# Tuning an antibody against a DUF1902 domain-containing protein

The target is a DUF1902 domain-containing protein from Okeania sp. SIO3I5.

Target sequence: MAQQITCQVESFWDAEAKVWVATSADLPGLATEADTIEALSQKLREMIPELMVLNQIISSDYVGNIEFKLTSYRQEEIKVAS

Starting antibody Fv, with each chain numbered sequentially: VH: EVQLQQSGPELVKPGASVKVSCKASGYRSRHFFMYWVKQSHGKSLEWIGYILSINGGKSYNQKFKGKATLTVDKSSSTAFMHLNSLTSEDSAVYYCARSSFDHFRLMEYWGQGTSVTVSS VL: DIVLTQSPASLAVSLGQRATISCKASQSLSGLKLVVLNWYQQKPGQPPKLLIYAASKRASAIPARFSGSGSGTDFTLNIHPVQEEDAATYYCQQHLGLQVTFGGGTKLEIK

In silico complex, binder last:
């Protein structure tokens, strides 16, 4: 029977470092950063299965899909001059 | 390139507290883990805990909960470790080490070590 | 928690020979391709220095005579050929999840 395995990933833009930072409460040890959301998503596709096996969420011979939800936050300040 | 400079040696009496500092300098910081490691004379390395630069989040070795408190001051790029209620068993060299914010957790940069001696 | 057991506790190796150091973990440190096991070298009076990460990858500027291997729970550090400057204590270290553990160390002497 195929299992639907899901994981929540939170990311935010760090304007000083100019990177997107990702962590997840669902995956202890997930910590990564990338210059773009696209690059971050690519890293997550590679890392999530690794951490799921390491954290014993799935076995190393798991067959099926993994879904992750990436929630991204970016806050900026706009100065309006007189 | 990051360099880590720790505060100088401490000679203290039992029951006292010490605060060890670890100041990062060099290239503009990205996000990282700051680890603290204890090494008693002639003994193995013992992980104390780490603190995340991003939000001050912490993880401790259970052996050191209640003994050690980790903090970070982003404005000065300085991490701190506070040790309370010192006994002779706390006499050791204490290292800070910085690892990259990734899944490899490379502790590439180490401070020079801070010797803490608890004398009766 | 994860225990790392190193063996031997010490060894003496002739110049130019092979040193082999074992590290055994109380649970698997392997994902699919990722292995969360590192090796460090420490000389007296100095902080540890990273040698090997992800079980088998050499850190920057580490000579090819240092090599790591293993997966699951069994890992090995090899030094071949051993040189005089390799006299040191070697530690394995795991970083699974939110925890970090060091092995007890292996002291290498050159005879």
């Amino acid at each position: 029977m195929a299992q639907q395995i899901t994981c929540q990933v939170e990311s935010f833009w760090d304007a000083e470092a100019k990177v997107w930072v990702a962590t997840s409460a669902d995956l202890p040890g997930l910590a990564t950063e990338a210059d773009t959301i696209e690059a971050l998503s690519q890293k997550l596709r590679e890392m999530i299965p690794e951490l799921m096996v390491l954290n014993q969420i799935i076995s190393s011979d798991y067959v099926g899909n993994i879904e992750f939800k990436l929630t991204s936050y970016r806050q900026e300040e706009i100065k309006v001059a007189s | 390139e990051v360099q880590l400079q720790q505060s100088g040696p401490e000679l203290v009496k039992p029951g006292a507290s010490v605060k060890v500092s670890c100041k990062a300098s060099g290239y503009r910081s990205r996000h990282f883990f700051m680890y603290w490691v204890k090494q008693s004379h002639g003994k193995s390395l013992e992980w104390i805990g780490y603190i995340l630069s991003i939000n001050g989040g912490k993880s401790y070795n259970q052996k050191f909960k209640g003994k050690a408190t980790l903090t970070v001051d982003k404005s000065s790029s300085t991490a701190f470790m506070h040790l309370n209620s010192l006994t002779s068993e706390d006499s050791a060299v204490y290292y800070c080490a910085r690892s990259s914010f990734d899944h490899f957790r490379l502790m590439e940069y180490w401070g020079q070590g801070t010797s803490v001696t608890v004398s009766s | 928690d994860i225990v790392l057991t190193q063996s031997p506790a010490s060894l003496a190796v002739s110049l130019g020979q092979r040193a082999t150091i074992s590290c055994k973990a109380s649970q698997s440190l392997s994902g699919l391709k990722l292995v969360v096991l590192n090796w460090y070298q420490q000389k007296p009076g100095q902080p540890p220095k990273l040698l090997i990460y992800a079980a088998s990858k050499r850190a920057s500027a580490i000579p090819a005579r240092f090599s790591g291997s293993g997966s699951g729970t069994d890992f090995t550090l090899n030094i071949h050929p051993v040189q005089e400057e390799d006299a040191a204590t070697y530690y394995c270290q795991q970083h699974l999840g939110l925890q970090v553990t060091f092995g007890g160390g292996t002291k290498l002497e050159i005879k």

All structures and outcomes here are computed predictions, and no affinity has been measured.

## Trial 1

The substitutions are heavy R to F at position 30, heavy F to Q at 101 and light G to L at 31. Heavy F101, in CDR-H3, rests on target V21, A31 and T32, while the other two only graze the target.

The variant is predicted to bind far worse than the starting design. The antibody shifts, and Q101 meets only target E33. Taking a ring off a largely nonpolar patch may contribute.

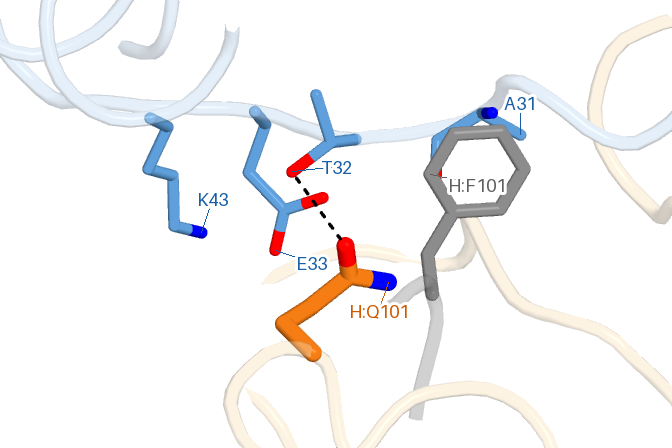
Heavy F to Q at 101 is overlaid near target A31, T32, E33 and K43, with the old side chain gray, the new one orange and the target blue. Throughout, dashed lines are the polar contacts of just the one model drawn; some don't hold up in repeat predictions, and the text doesn't count them.

## Trial 2

This trial makes heavy R to Q at 105, light S to G at 30 and light L to V at 32. R105 hydrogen-bonds to the target's G29 backbone, and S30 skims the surface. L32, in CDR-L1, lies against target P49, V53 and S60, with its backbone bonded to E50.

The modelled complex seems far more loosely bound. The pose moves, and none of the new residues holds a steady contact. Valine may be too short to replace leucine here.

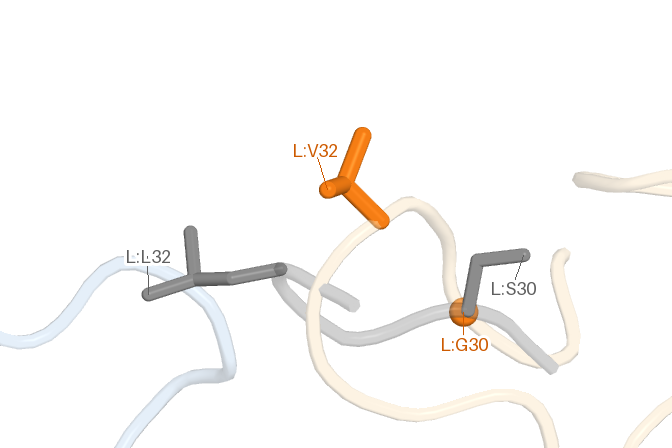
Light L to V at 32 and S to G at 30 are overlaid, with no target residue near enough to draw.

## Trial 3

Heavy F to R at 33 and light L to D at 32 accompany light G to H at 97. F33 touches target A31, L32 covers the P49 and V53 patch, and G97 makes only glancing contact.

The variant is expected to engage the target less strongly than the start. In a shifted pose, H97 reaches target Q56, but R33 and D32 make little or no contact. Charged groups probably suit these nonpolar spots poorly.

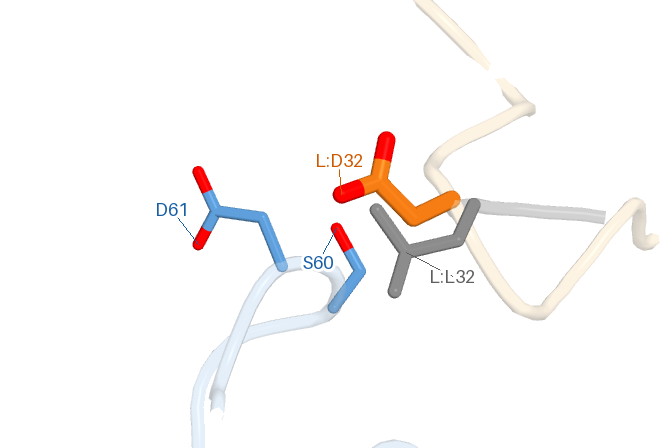
Light L to D at 32 is overlaid beside target S60 and D61.

## Trial 4

The substitutions are heavy H to Y at 31, F to L at 101 and L to T at 106, plus light S to N at 30. H31 hydrogen-bonds to target D14, and F101 covers target V21, A31 and T32. The other two contribute little contact.

The predicted interface binds better, making this the best design so far, and all four substitutions carry forward. Y31 keeps the D14 bond and adds packing on target F12 and V21, while L101 lies across target A31 to E33. As the pose shifts, heavy R30 forms salt bridges to target D14 and E16, and heavy S29 bonds to E33. Tyrosine's combination of ring and hydroxyl plausibly helps, though its share is not isolated.

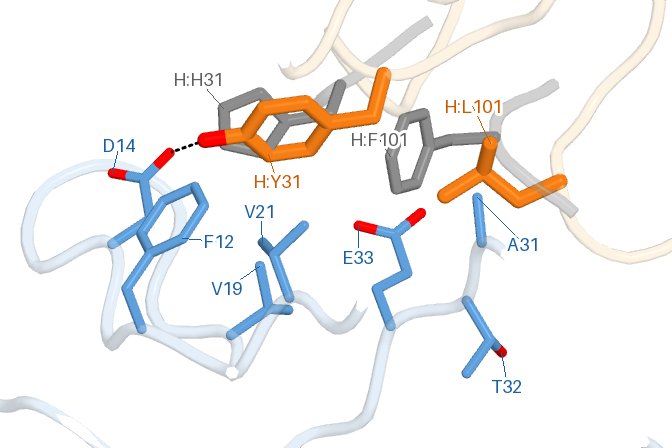
Heavy H to Y at 31 and F to L at 101 appear with target F12, D14, V21 and A31 to E33.

## Trial 5

Heavy I to V at 54 joins light G to V at 31 and K to S at 33. I54, in CDR-H2, contacts target F12, V21 and T23. Light G31 grazes the target's E50 helix, and the K33 backbone bonds to E50.

The complex is predicted to be looser than the best design so far. V54 keeps the same partners and V31 gains packing, but light residues 32 to 34 all lose their backbone bonds to target E50. A disturbed CDR-L1 loop is the likely cost.

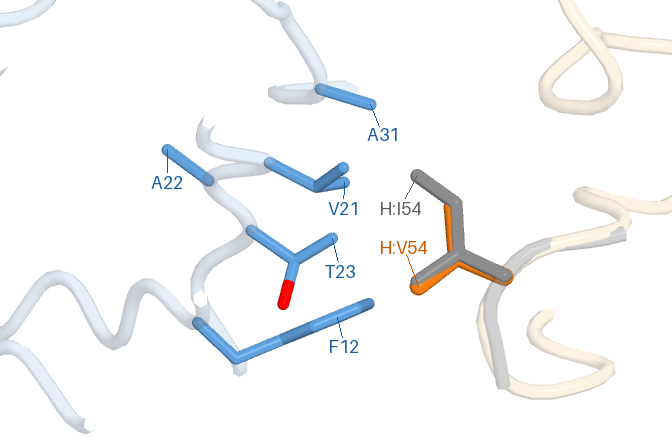
Heavy I to V at 54 is shown near target F12, V21 and T23.

## Trial 6

This trial makes heavy Y to K at 31, heavy D to N at 102 and light L to V at 34. Y31 spans target F12, D14 and V21, D102 pairs with target K43, and L34 touches and bonds to target E50.

In the model, the variant engages the target about as strongly as the best design so far, which stays in place. K31 forms salt bridges with target D14 and E33, perhaps offsetting the K43 pairing and E50 backbone bond that disappear.

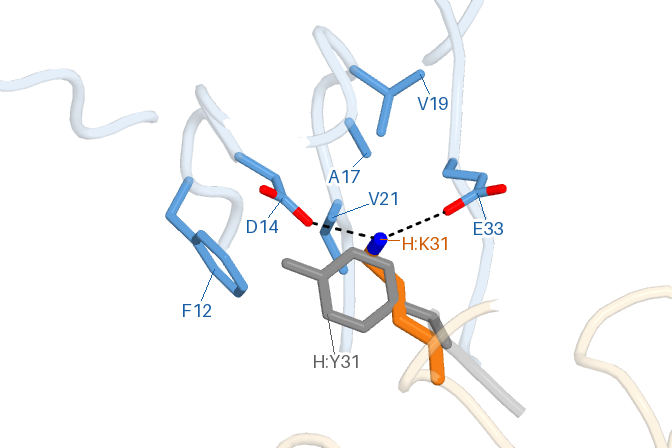
Heavy Y to K at 31 is shown with target F12, D14, V21 and E33.

## Trial 7

Heavy S to L at 29 and R to K at 30 come with light G to V at 31 and V to P at 100. S29 bonds to target E33, and R30 pairs with target D14 and E16. Light G31 skims the helix, and V100 has no steady contact.

Predicted binding is worse. L29 loses E33, and K30 keeps only D14. As in trial 5, light V31 packs on the helix while the neighboring backbone bonds to target E50 vanish, suggesting that the loop needs glycine's small size or flexibility.

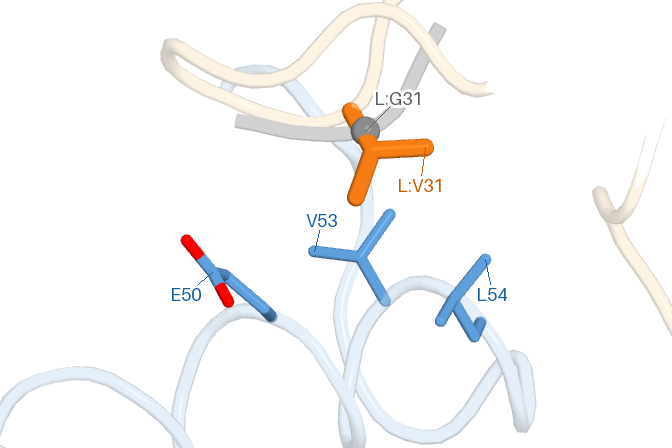
Light G to V at 31 is shown against target E50, V53 and L54.

## Trial 8

The substitutions are heavy F to W at 33, light L to Y at 34 and light G to L at 97. F33 rests on target G29 and A31, and L34 on target E50. G97, in CDR-L3, makes a backbone-to-backbone bond with target L54.

The modelled complex seems more tightly bound, and all three substitutions enter the best design so far. W33 and Y34 keep their partners, while L97 retains the backbone bond and adds packing on target N55 and Q56. Covering more surface without breaking these bonds probably helps.

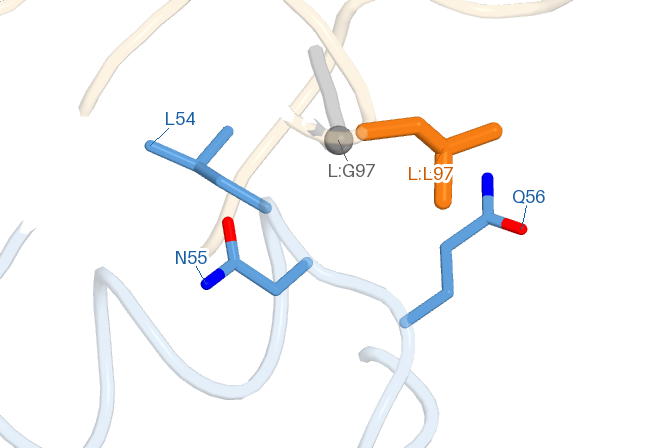
Light G to L at 97 appears beside target L54, N55 and Q56.

## Trial 9

Heavy I to T at 54 and R to Q at 105 accompany light L to F at 32. I54 covers target F12, V21 and T23, and R105 now contacts target L54 and N55. L32 touches target P49, E50, V53 and S60.

The variant is predicted to engage the target far less strongly. T54 keeps only T23, Q105 loses contact, and F32 gives up S60. Smaller, more polar threonine probably leaves the hydrophobic F12 and V21 poorly covered.

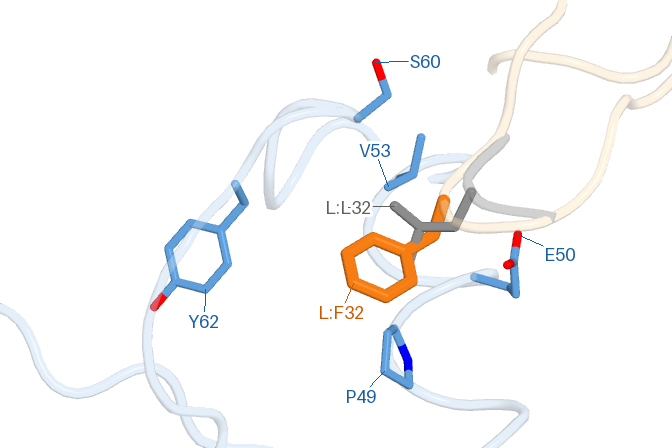
Light L to F at 32 is shown among target P49, E50, V53 and S60.

## Trial 10

This trial makes heavy F to L at 104, light G to D at 31 and light L to H at 98. F104 touches target G29, light G31 skims the helix, and L98 lies on target P28 and N55.

The computed interface binds far worse. The pose shifts, L104 moves to target M47 and L51, D31 touches target V53, and H98 trades its packing for a bond to the target's L54 backbone. Heavy W33 also leaves target A31, so the new contacts seemingly come at the expense of the established fit.

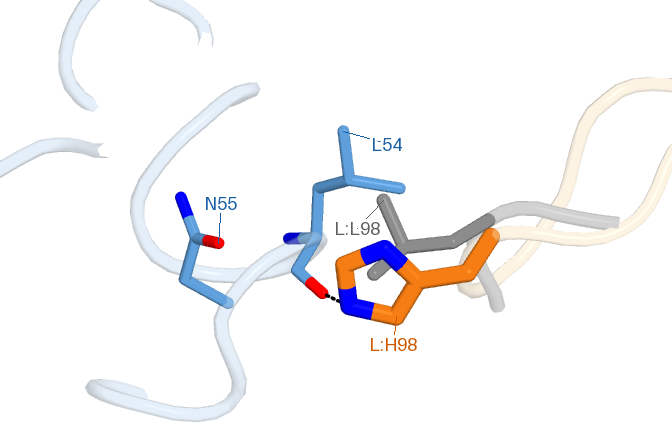
Light L to H at 98 is overlaid near target L54 and N55.

## Trial 11

Heavy L to Y at 52, L to F at 101 and D to N at 102 join light L to R at 97. L52 touches target A31, and L101 spans target A31 to E33. D102 bonds to target T32 and K43, and L97 rests on target N55 and Q56.

The predicted complex seems much looser. F101 keeps its partners, and Y52 and R97 add hydrogen bonds to target T23 and Q56. However, N102 loses both bonds and heavy I54 leaves target F12. These losses may add up, since N102 was tolerated in trial 6.

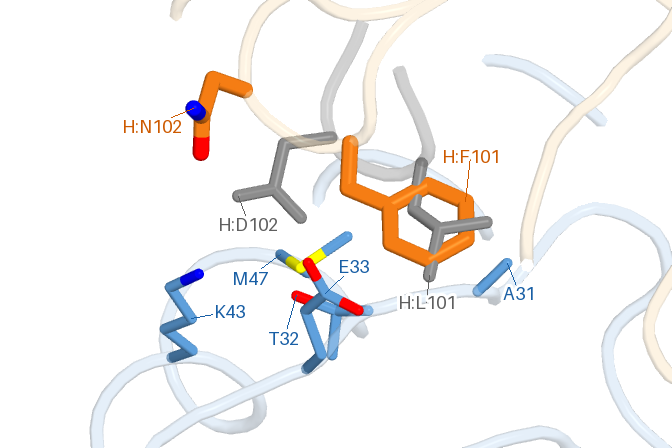
Heavy L to F at 101 and D to N at 102 appear near target A31 to E33 and K43.

## Trial 12

The heavy chain takes R to Y at 30, N to Y at 55 and L to Q at 101. R30 pairs with target D14 and E16, N55 grazes target T23, and L101 covers target A31 to E33.

Modelled engagement is far weaker. Y30 touches target E16 and A17 but cannot form salt bridges. Y55 and Q101 hold no steady contact, and heavy D102 loses its bonds. Together with trial 1, this suggests that position 101 prefers a hydrophobic side chain.

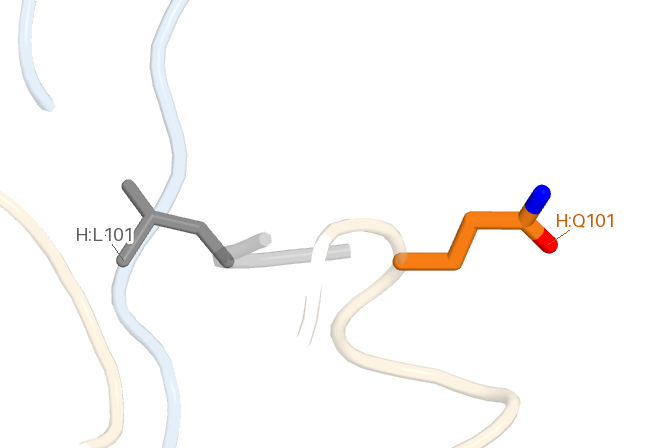
Heavy L to Q at 101 is overlaid, with no target residue within drawing range.

## Trial 13

The substitutions are heavy R to K at 30, heavy R to Q at 105 and light K to T at 33. R30 pairs with target D14 and E16, R105 contacts target L54 and N55, and K33 bonds to target E50 through its backbone.

The variant is predicted to bind better and becomes the best design so far, with all three substitutions. K30 keeps only D14 and Q105 loses contact, but T33 adds a hydrogen bond to E50 and heavy Y31 reaches target V19. Threonine's hydroxyl may supply the gain. Q105 is tolerated here, so it probably does not explain trials 2 and 9 by itself.

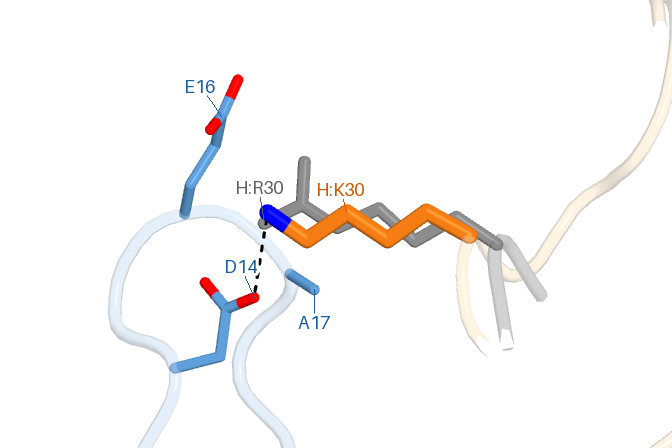
Heavy R to K at 30 is shown with target D14, E16 and A17.

## Trial 14

Heavy Y to K at 31, W to L at 33 and D to T at 102 accompany light L to W at 97. Y31 covers target F12, D14, V19, V21 and E33, and W33 covers target G29 and A31. D102 holds target T32 and K43, and L97 contacts target L54 to Q56.

The complex is predicted to be far looser, and no reliable pose emerges. Changing four contact points together may be too much, but the cause cannot be located.

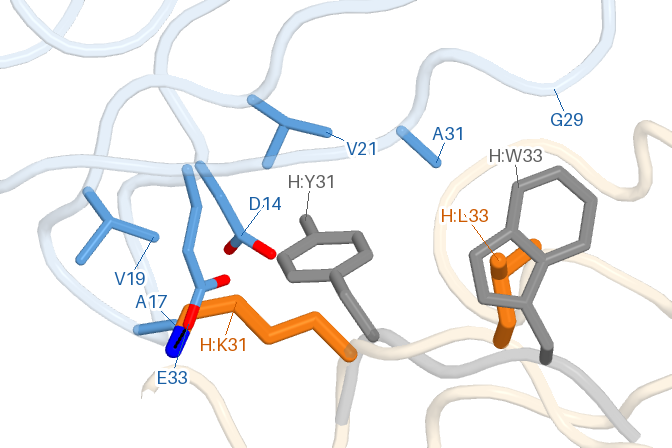
Heavy Y to K at 31 and W to L at 33 appear near target D14, V21, G29 and A31.

## Trial 15

This trial makes heavy S to T at 29, heavy Y to I at 31 and light G to Q at 31. S29 bonds to target E33, Y31 covers the patch around target D14, and light G31 skims the helix.

The variant is expected to engage the target far less strongly. T29 touches E33 without bonding, I31 reaches only target V21 and A31, and Q31 meets target L54. Heavy K30 loses D14, and light L32 loses its E50 bond. Isoleucine has no polar group for D14, which may be part of the cost.

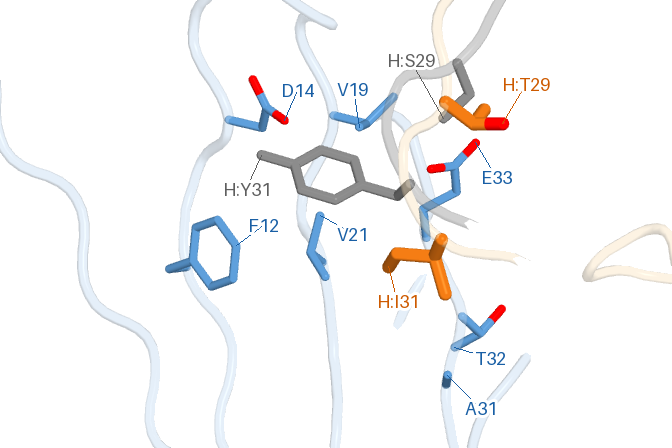
Heavy Y to I at 31 and S to T at 29 are shown with target D14, V21, A31 and E33.

## Trial 16

Heavy D to S at 102 joins light L to G at 32 and T to I at 33. D102 bonds to target T32 and K43, L32 rests on target P49, E50 and V53, and T33 bonds to E50.

Predicted binding is far worse, and the antibody's placement is too uncertain to assign contacts. Removing a charge, a hydrophobic side chain and a hydroxyl plausibly weakens both chains' hold.

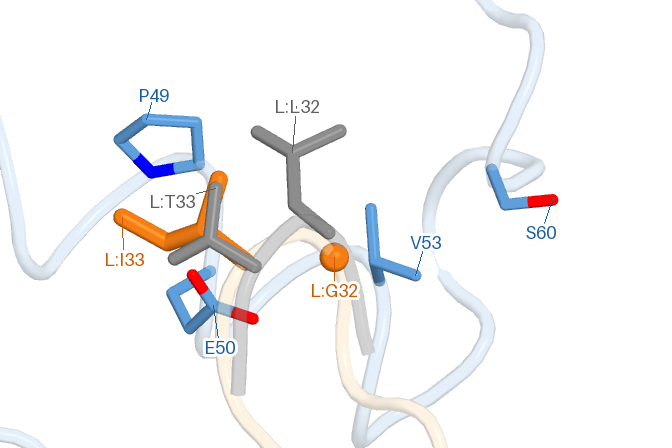
Light L to G at 32 and T to I at 33 are overlaid on the earlier pose, near target P49, E50, V53 and S60.

## Trial 17

Heavy Y to I at 31 and I to P at 54 come with light L to F at 32. Y31 and I54 share target F12 and V21, and L32 lies on the helix around target V53.

The modelled complex seems far more loosely bound. F32 extends to target I58 and S60, but neither I31 nor P54 reaches F12, and the heavy K30 salt bridge disappears. The heavy-chain losses probably outweigh any extra light-chain packing.

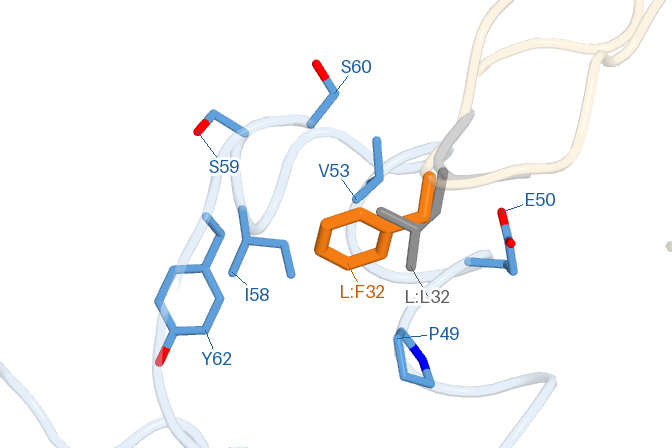
Light L to F at 32 is shown among target P49, V53, I58 and S60.

## Trial 18

The substitutions are heavy Y to F at 31, heavy L to F at 101 and light Y to T at 34. Y31 hydrogen-bonds to target D14 amid broad packing, L101 spans target A31 to E33, and Y34 contacts target E50.

The variant is predicted to engage the target less strongly than the best design so far. T34 keeps E50 and F101 adds target V21. F31 touches only target F12 and D14, with no hydrogen bond, and heavy S29 and K30 lose their bonds too. The tyrosine hydroxyl may help organize this part of CDR-H1.

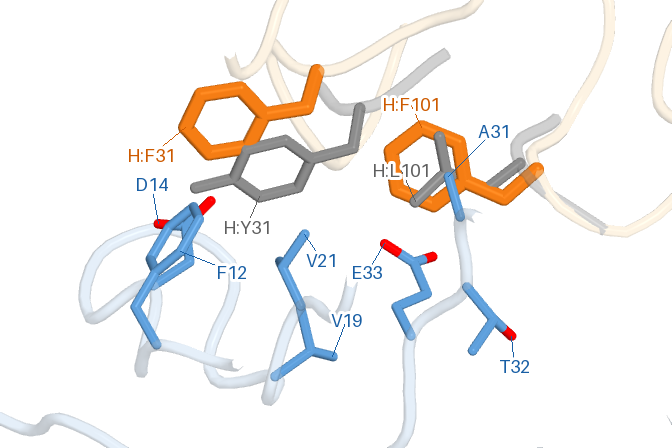
Heavy Y to F at 31 and L to F at 101 appear with target F12, D14, V21 and A31 to E33.

## What the predictions favor

The best design overall comes from trial 13 and includes the substitutions of trials 4 and 8. It is predicted to bind far better than the start, with a confidently modelled interface.

Final sequence: VH: EVQLQQSGPELVKPGASVKVSCKASGYRSKYFWMYWVKQSHGKSLEWIGYILSINGGKSYNQKFKGKATLTVDKSSSTAFMHLNSLTSEDSAVYYCARSSLDHFQTMEYWGQGTSVTVSS VL: DIVLTQSPASLAVSLGQRATISCKASQSLNGLTYVVLNWYQQKPGQPPKLLIYAASKRASAIPARFSGSGSGTDFTLNIHPVQEEDAATYYCQQHLLLQVTFGGGTKLEIK

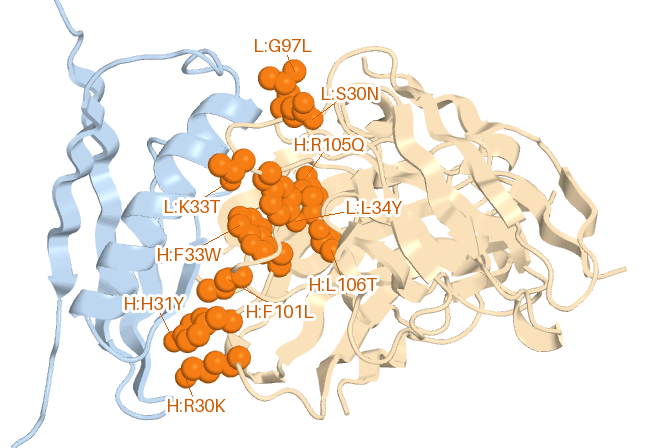
The final complex shows the target in pale blue and the antibody in pale orange, with side chains that differ from the start as orange spheres.

On the target's strands, the predictions favor hydrophobic packing edged by polar bonds. Heavy Y31 and I54 cover target F12 and V21, while heavy W33, L52 and L101 gather around target A31. Target D14 suits a tyrosine hydroxyl at heavy 31 and a positive charge at heavy 30. Heavy S29 bonds to target E33, and acidic heavy D102 pairs with K43 on a target helix.

Around target E50, the predictions favor a CDR-L1 that keeps its backbone bonds, with glycine at light 31, leucine at 32, threonine at 33 and tyrosine at 34. Light V36 and the leucines at light 96 to 98 cover target P28 and L54 to Q56.

Because substitutions always come in groups, these preferences remain inferences. The predictions argue against replacing light G31 or L32, shrinking heavy I54, putting glutamine at heavy 101, or leaving heavy 31 without a polar partner for target D14. They favor added contacts that leave the E50 bonds and the main hydrophobic packing intact.